Changing an antibody Fv against a phage tail assembly protein

The target is a phage tail assembly protein from Pasteurellaceae, possibly one domain of it: MSNQAVETLKNLRVYTTYQLKHPVDLADGTRLTEINLRRLKGKDLGDFEEKRLDSKHEYQMVKFFVNRLSNLTFEDIDELDGIDINGLTVLIVDLLLEGKPKASES

The starting Fv, with heavy and light chains each numbered sequentially: VH: QVQLVQSGAEVKKPGASVKVSCKASGYTFTFLFIHWVRQAPGQGLEWMGYINVNIGYTKYNEKFRGKATMTSDTSASTAYMELSSLRSDDTAVYYCARLNLISFALDYWGQGTTVTVSS VL: DIVMTQSPSTLSASVGDRVTITCKASQDVSNKLAWYQQKPGKAPKLLISDASRLQSGVPSRFSGSGSGTEFTLTISSLQPDDFATYFCQQGRYLPTTFGQGTKLEIK

Modelled complex:
Amino acid sequence: MSNQAVETLKNLRVYTTYQLKHPVDLADGTRLTEINLRRLKGKDLGDFEEKRLDSKHEYQMVKFFVNRLSNLTFEDIDELDGIDINGLTVLIVDLLLEGKPKASES
Amino acid sequence: QVQLVQSGAEVKKPGASVKVSCKASGYTFTFLFIHWVRQAPGQGLEWMGYINVNIGYTKYNEKFRGKATMTSDTSASTAYMELSSLRSDDTAVYYCARLNLISFALDYWGQGTTVTVSS
Amino acid sequence: DIVMTQSPSTLSASVGDRVTITCKASQDVSNKLAWYQQKPGKAPKLLISDASRLQSGVPSRFSGSGSGTEFTLTISSLQPDDFATYFCQQGRYLPTTFGQGTKLEIK
């Protein structure tokens, strides 16, 4: 399997799918009904840290991770209903807090 | 002025239940994640779980699964926590606190609700 | 669970002293460490987030440092209002966990 094929399979690896409560029509004419999110990686955390967001810019944090973990553009994210932004935020919070480096007793 | 205001102190018998409220006021938060933290007399702080008030999603510390039930009223920006089958070792101050999504720190705290369970 | 260990458990100091409180995490928590102040009968108050970021309205005599597993809170010149209990908290992993507290008492 070539390196390109391996990268394609990794990019298609869906960790979770968020079902929109309020589907939207994207600019390309497609109707968005669900958003596929990949697993969080250390590079995503490092890149976010480099942004050095002010503590009051919570929506910018949400946009960063939704854009990074899905195929949505920033413009697509701005078109989502507030209910769905909150649903995605819950998934992101869970991903950020589940990132323990190894198995532990809990 | 931003505030989290909790319901008043409760005195309960073992086996009873209690429901504590936490209302956010003074500013509308786009992302209202409310954490519940308990502090037994003379003890440190212990995280119980969180709720996203906007959609009602909950996450529990496993130690409190089955003991605590968190709910919300989105239109009132209010979180609730119910403790069931109270025992004397449930005597504590129960705090609600808001999670900041950038720092993952609790930047606003309610005044606390004292729950006393005595036989 | 990540164990947060504070030292000392109790600290006696005088107004004007420089005091330092240490917090050690049982695992790497990066910079996701917060410090809280709690006075008797009151809720905790956030002082510092991200190990060193001072919360708005907190006096500049408070400072924090560290990353990974070892963190410090420093009060450069102790004031009467600073006698309280101080807690650290790691915010990287669930369950989020607190140190056992350091009681800062007047000497």

Nothing here is measured by experiment; all structures and effects on binding are computed predictions.

How does heavy Tyr57Phe + heavy Leu101Asn + light Gly91Val + light Leu94Tyr rate as a change to the starting design? Heavy Tyr57 hydrogen-bonds to target Asp94, heavy Leu101 rests against target Glu58 and Met61, and both light residues reach target Leu97.

Very harmful, most likely. No reliable complex is predicted, so contacts cannot explain the loss. The starting design remains the incumbent, the best so far, on which the next is built.

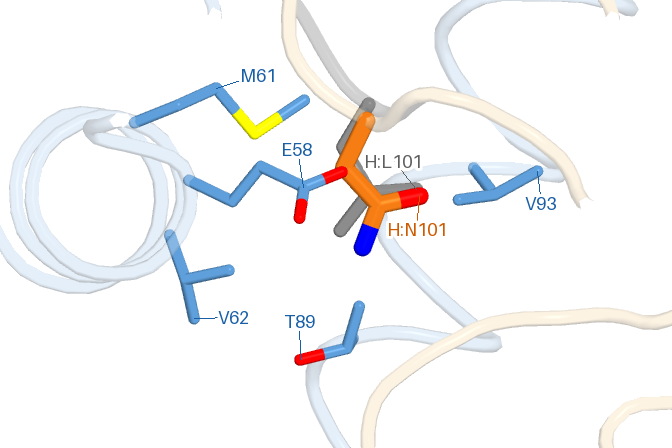
Heavy Leu101Asn, overlaid on the earlier pose, with the old side chain gray, the new orange, and target Glu58, Met61 and Val62 blue. The close-ups each come from a single predicted structure, whose polar contacts are dashed; the text goes by what most predictions agree on, which may be fewer bonds.

Will heavy Phe33Tyr + light Arg53Ile + light Tyr93Asp + light Leu94Tyr let the binder engage more strongly? Heavy Phe33 covers target Thr89, Val90 and Val93. Light Arg53 hydrogen-bonds to the backbone of target Leu53, light Tyr93 lies along target Gly99 to Pro101, and light Leu94 meets target Leu97.

No, far less strongly, by prediction. The binder's placement is again too uncertain to trace a cause.

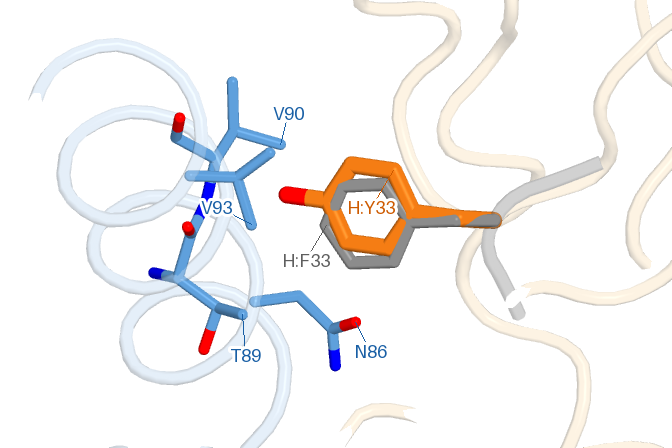
Heavy Phe33Tyr, overlaid on the earlier pose, beside target Thr89, Val90 and Val93.

What is the likely effect of heavy Asn52Phe + heavy Phe104Met? Heavy Asn52 touches target Val90, while heavy Phe104 sits among target Met61, Val93, Leu96 and Leu97.

Likely a gain in binding, and this design becomes the incumbent. The new ring spans target Asn86 and Val90, and the methionine keeps the target leucines. Hydrogen bonds appear from heavy Asn54 to target Asn86 and from light Asn31 to target Glu49. Broader coverage of the helix may help, though neither change is tested alone.

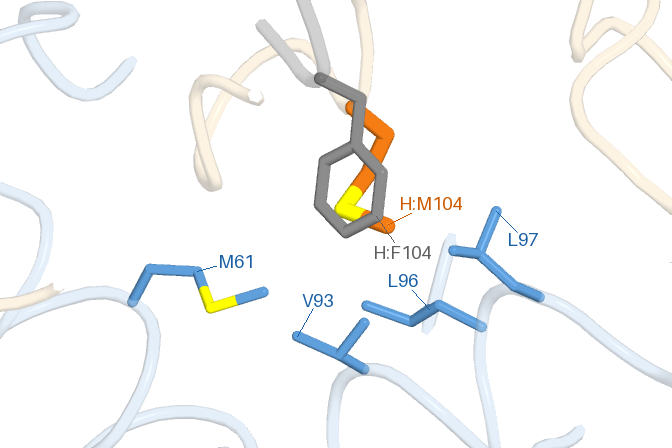
Heavy Phe104Met among target Met61, Val93, Leu96 and Leu97.

Does heavy Phe33Val + heavy Leu101Met + heavy Met104Tyr + light Leu94Val raise, lower or preserve binding? Heavy Phe33 contacts target Thr89 and Val93, heavy Leu101 meets target Glu58 and Met61, and heavy Met104 and light Leu94 share target Leu97.

It is predicted to lower it sharply. No dependable pose emerges, so it is only a guess that reshaping so many nonpolar side chains spoils the fit.

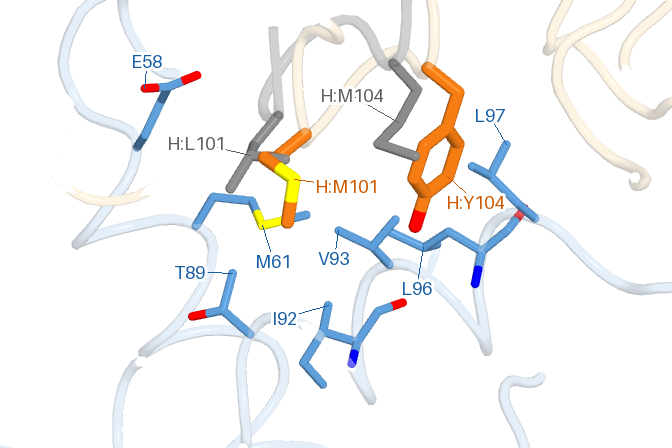
Heavy Leu101Met + heavy Met104Tyr, overlaid on the earlier pose, near target Glu58, Met61, Leu96 and Leu97.

How does heavy Phe31Trp + heavy Asn54Asp + light Asp50Asn + light Tyr93Phe rate? Heavy Phe31, in CDR-H1, nestles among target Glu58, Tyr59, Val62, Ile85 and Thr89. Heavy Asn54 hydrogen-bonds to target Asn86, light Asp50 sits near target Glu49, and light Tyr93 touches target Glu98.

Harmful, most likely. Tryptophan keeps the old ring's neighbours and adds hydrogen bonds, but heavy Asp54 loses its partner. In CDR-H3, the hydrogen bonds from heavy Asn100 to target Ser55 and from the heavy Leu101 backbone to target Glu58 disappear. These losses may outweigh removing a like-charge pairing at target Glu49.

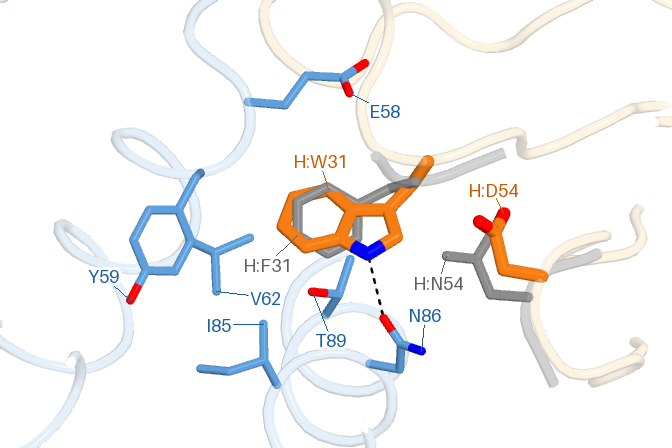
Heavy Phe31Trp + heavy Asn54Asp with target Glu58, Tyr59, Ile85 and Asn86.

Will heavy Phe31Val + heavy Phe52Tyr + heavy Met104Phe + light Arg92Asn strengthen the binder's hold? Heavy Phe31 bridges target Tyr59 and Ile85, heavy Phe52 covers target Asn86 and Val90, heavy Met104 meets target Leu96 and Leu97, and light Arg92 pairs backbones with target Glu98.

No, the modelled hold is far weaker. Valine reaches only target Glu58 and Thr89, and the same CDR-H3 hydrogen bonds vanish. New ones, from heavy Tyr52 to target Asn86 and light Asn92 to target Lys100, apparently cannot compensate.

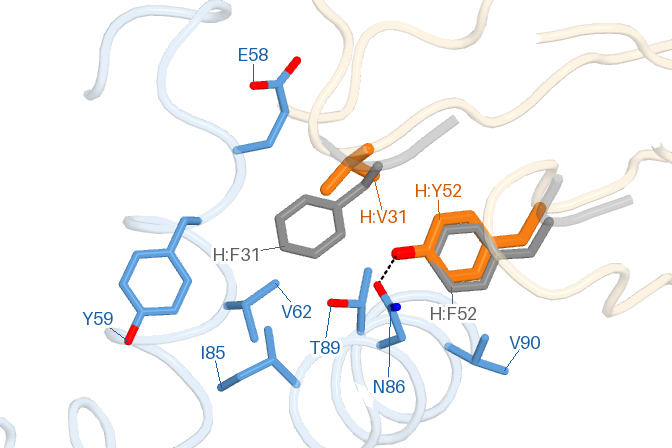
Heavy Phe31Val + heavy Phe52Tyr with target Glu58, Tyr59, Asn86, Thr89 and Val90.

What should we expect from heavy Tyr50Glu + heavy Asn54Arg + light Gly91Tyr + light Arg92Met? The heavy residues hydrogen-bond to target Asp94 and Asn86, respectively. Light Gly91 grazes target Leu96 and Leu97, and light Arg92 has its backbone link to target Glu98.

Likely a loss in binding. These hydrogen bonds go, as do those of heavy Asn100 and Leu101 and the salt bridge from heavy Arg98 to target Glu58. Heavy Glu50 also puts a negative charge beside target Asp94, which probably repels it.

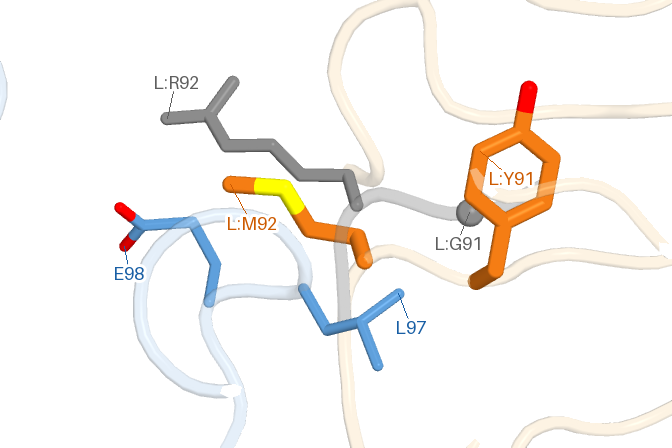
Light Arg92Met + light Gly91Tyr beside target Leu97 and Glu98.

Does heavy Ile55Arg raise, lower or preserve binding? This CDR-H2 isoleucine leans on target Asn86.

It lowers predicted binding. Arginine still touches target Asn86 and adds Gly87, so the contacts offer no clear explanation. A long, charged side chain may be costlier to settle against this helix than a compact nonpolar one.

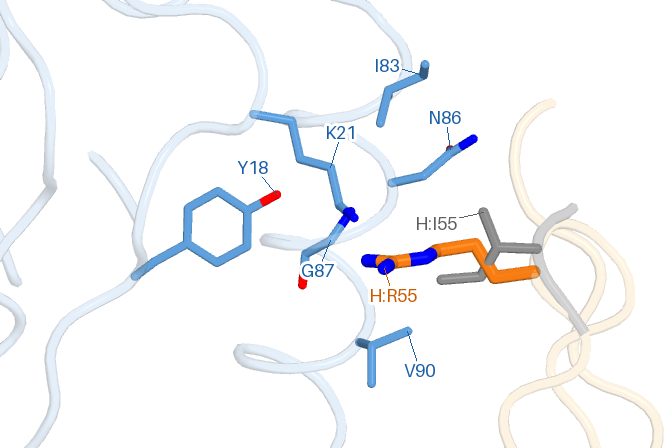
Heavy Ile55Arg near target Lys21, Asn86, Gly87 and Val90.

How does heavy Ile102Val rate? This CDR-H3 isoleucine lies against target Phe48, Leu53, Ser55, Glu58 and Met61.

Beneficial, most likely, and the change joins the incumbent. Valine keeps those neighbours except target Met61, while heavy Phe33 and Ile55 regain target Val90. The light chain trades backbone hydrogen bonding with target Glu98 for Leu97. Trimming a carbon may let the whole Fv seat more comfortably.

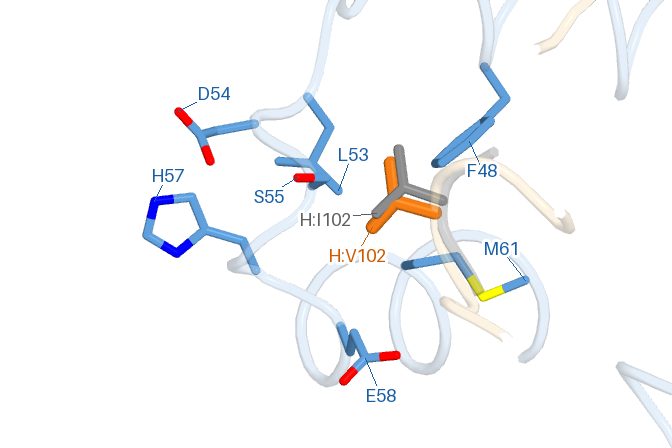
Heavy Ile102Val among target Phe48, Leu53, Ser55, Glu58 and Met61.

Will heavy Phe31Leu + heavy Tyr50Phe let the binder engage more strongly? Heavy Phe31 occupies its site around target Tyr59, Val62 and Ile85, and heavy Tyr50 hydrogen-bonds to target Asp94.

No, less strongly, as computed. Leucine holds only target Thr89, and heavy Phe50, lacking the hydroxyl, merely brushes target Leu97. An underfilled site is a plausible cause, though the changes are not separated.

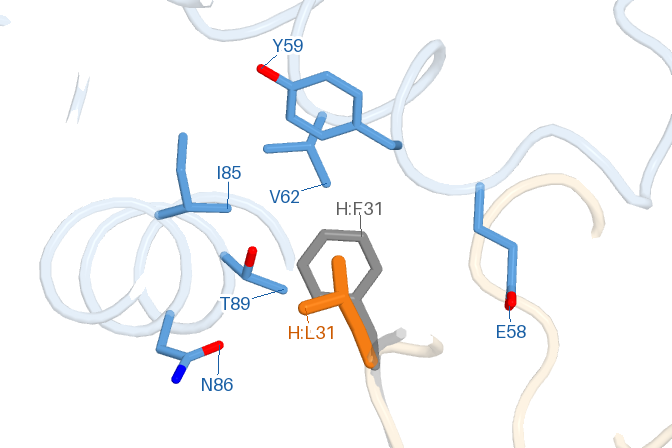
Heavy Phe31Leu with target Tyr59, Val62, Ile85 and Thr89.

What is the likely effect of heavy Leu32Tyr + heavy Phe33Tyr + heavy Leu99Trp + light Thr96Ser? Heavy Leu32 and light Thr96 have no lasting target contact. Heavy Phe33 covers target Thr89, Val90 and Val93, and heavy Leu99 skims target Glu58 and Val93.

Likely a large loss in binding. Heavy Tyr33 and Trp99 both meet target Val93, and heavy Tyr32 reaches target Glu58. Heavy Phe31 loses target Tyr59, Val62 and Thr89, suggesting that added bulk nearby dislodges it.

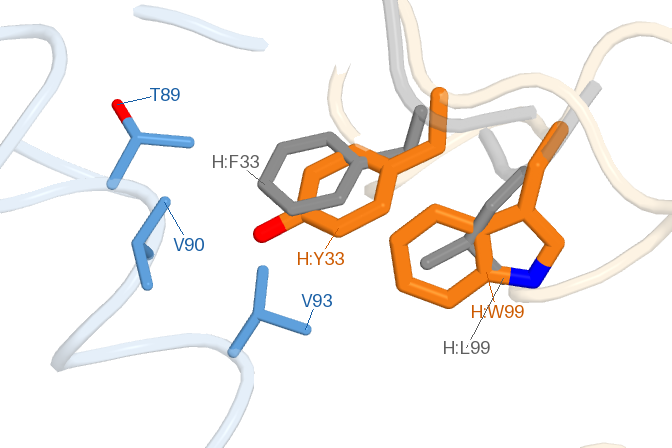
Heavy Phe33Tyr + heavy Leu99Trp beside target Thr89, Val90 and Val93.

Does heavy Asn100Arg + heavy Val102Met + light Arg53Lys + light Leu94Ser raise, lower or preserve binding? Heavy Asn100 and light Arg53 hydrogen-bond to the target backbone at Ser55 and Leu53, respectively. Heavy Val102 touches that same loop, and light Leu94 rests on target Leu97.

It is expected to lower it. Methionine leaves the loop for a nonpolar patch including target Met61, Phe65 and Ile92. The hydrogen bonds to the loop are lost, along with that from heavy Leu101 to target Glu58. The new packing may come at the price of polar anchoring.

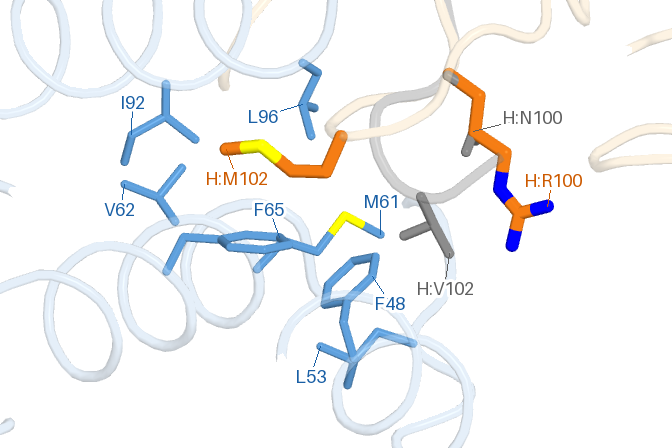
Heavy Val102Met + heavy Asn100Arg, with the old binder overlaid on the new pose, near target Phe48, Met61, Phe65 and Ile92.

How does heavy Phe31Ile rate on its own? The ring it replaces contacts target Glu58, Tyr59, Val62, Ile85 and Thr89.

Harmful, most likely. Isoleucine only grazes target Glu58, Tyr59 and Thr89, and heavy Asn54 lets go of target Asn86. Taken with valine and leucine, this suggests that smaller aliphatic side chains cannot span the site as a ring does.

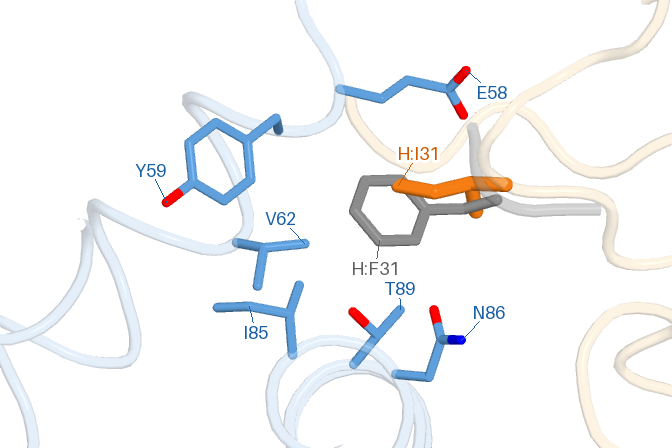
Heavy Phe31Ile with target Glu58, Tyr59, Val62, Ile85 and Thr89.

Will light Gly91Phe + light Arg92Asn tighten the binder's grip? Both CDR-L3 residues make only glancing contact around target Leu96 and Leu97.

No, predicted binding is about as strong, and the incumbent stays. Light Phe91 settles against target Leu97, light Asn92 remains peripheral, and heavy Phe33 loses target Val90. The gain and loss may cancel.

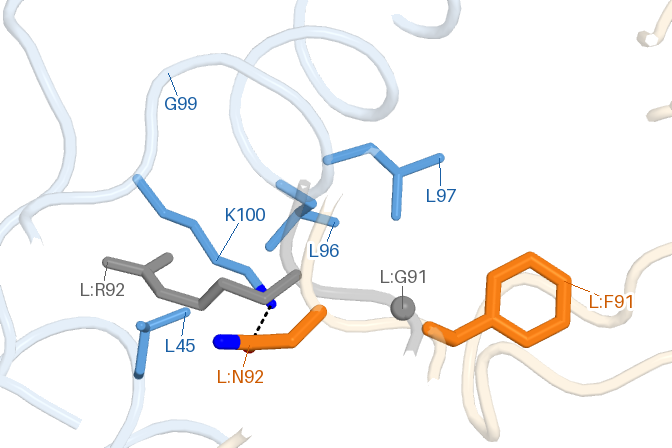
Light Arg92Asn + light Gly91Phe near target Leu96, Leu97 and Gly99.

What is the likely effect of heavy Phe33Tyr + heavy Leu99Trp + heavy Asp107Glu + light Arg53Ser? Heavy Phe33 lies on target Thr89, Val90 and Val93, and heavy Leu99 just reaches target Glu58 and Val93. Heavy Asp107 has no stable target partner, and light Arg53 hydrogen-bonds to target Leu53.

Likely a gain in binding, and all these changes are kept. Heavy Tyr33 holds target Thr89 and Val93, heavy Trp99 covers target Val93 and Leu97, and heavy Asn100 and Leu101 pack more broadly. This seems to outweigh the lost hydrogen bonds of light Arg53 and heavy Tyr50. The same aromatic pair fares far worse alongside heavy Leu32Tyr + light Thr96Ser, so the accompanying changes evidently matter.

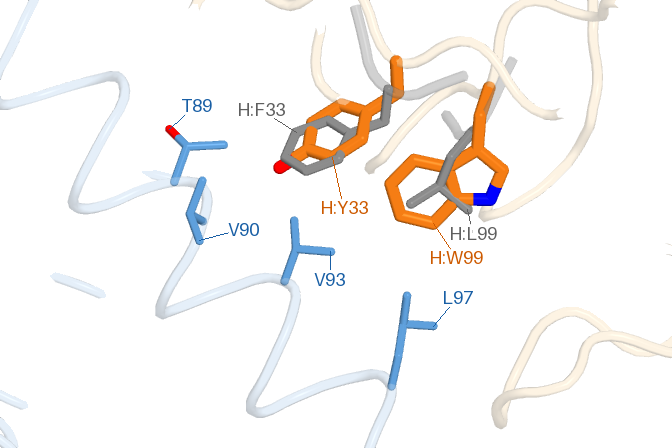
Heavy Phe33Tyr + heavy Leu99Trp with target Thr89, Val90, Val93 and Leu97.

The best design overall carries heavy Phe33Tyr + Asn52Phe + Leu99Trp + Ile102Val + Phe104Met + Asp107Glu, together with light Arg53Ser. Its interface is confidently modelled, and it is predicted to bind far better than the start: VH: QVQLVQSGAEVKKPGASVKVSCKASGYTFTFLYIHWVRQAPGQGLEWMGYIFVNIGYTKYNEKFRGKATMTSDTSASTAYMELSSLRSDDTAVYYCARWNLVSMALEYWGQGTTVTVSS VL: DIVMTQSPSTLSASVGDRVTITCKASQDVSNKLAWYQQKPGKAPKLLISDASSLQSGVPSRFSGSGSGTEFTLTISSLQPDDFATYFCQQGRYLPTTFGQGTKLEIK

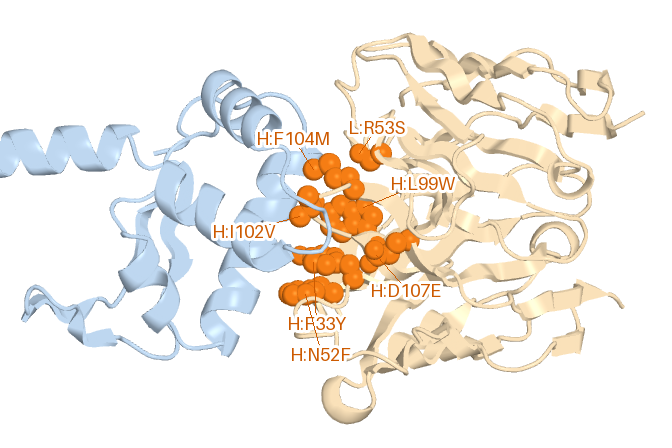
The final complex, with the target pale blue, the binder pale orange, and side chains that differ from the start as orange spheres.

Against this target, the predictions favor nonpolar coverage of the helices, mainly by the heavy chain. Heavy position 31 prefers phenylalanine, bridging target Tyr59, Val62 and Ile85. Single changes also favor valine over isoleucine at heavy 102, and isoleucine over arginine at heavy 55. Rings at heavy 33, 52, 57 and 99, with heavy Met104 and light Leu94, line the target from Asn86 to Leu97, though their individual worth is untested.

The favored designs also keep polar anchors: heavy Arg98 and the heavy Leu101 backbone to target Glu58, heavy Asn100 to the target Ser55 backbone, heavy Asn54 to target Asn86, and heavy Tyr57 to target Asp94. The predictions discourage smaller aliphatic residues at heavy 31 and, less certainly, a negative charge facing target Asp94, extra bulk at heavy 32, and new contacts gained at the expense of the CDR-H3 hydrogen bonds.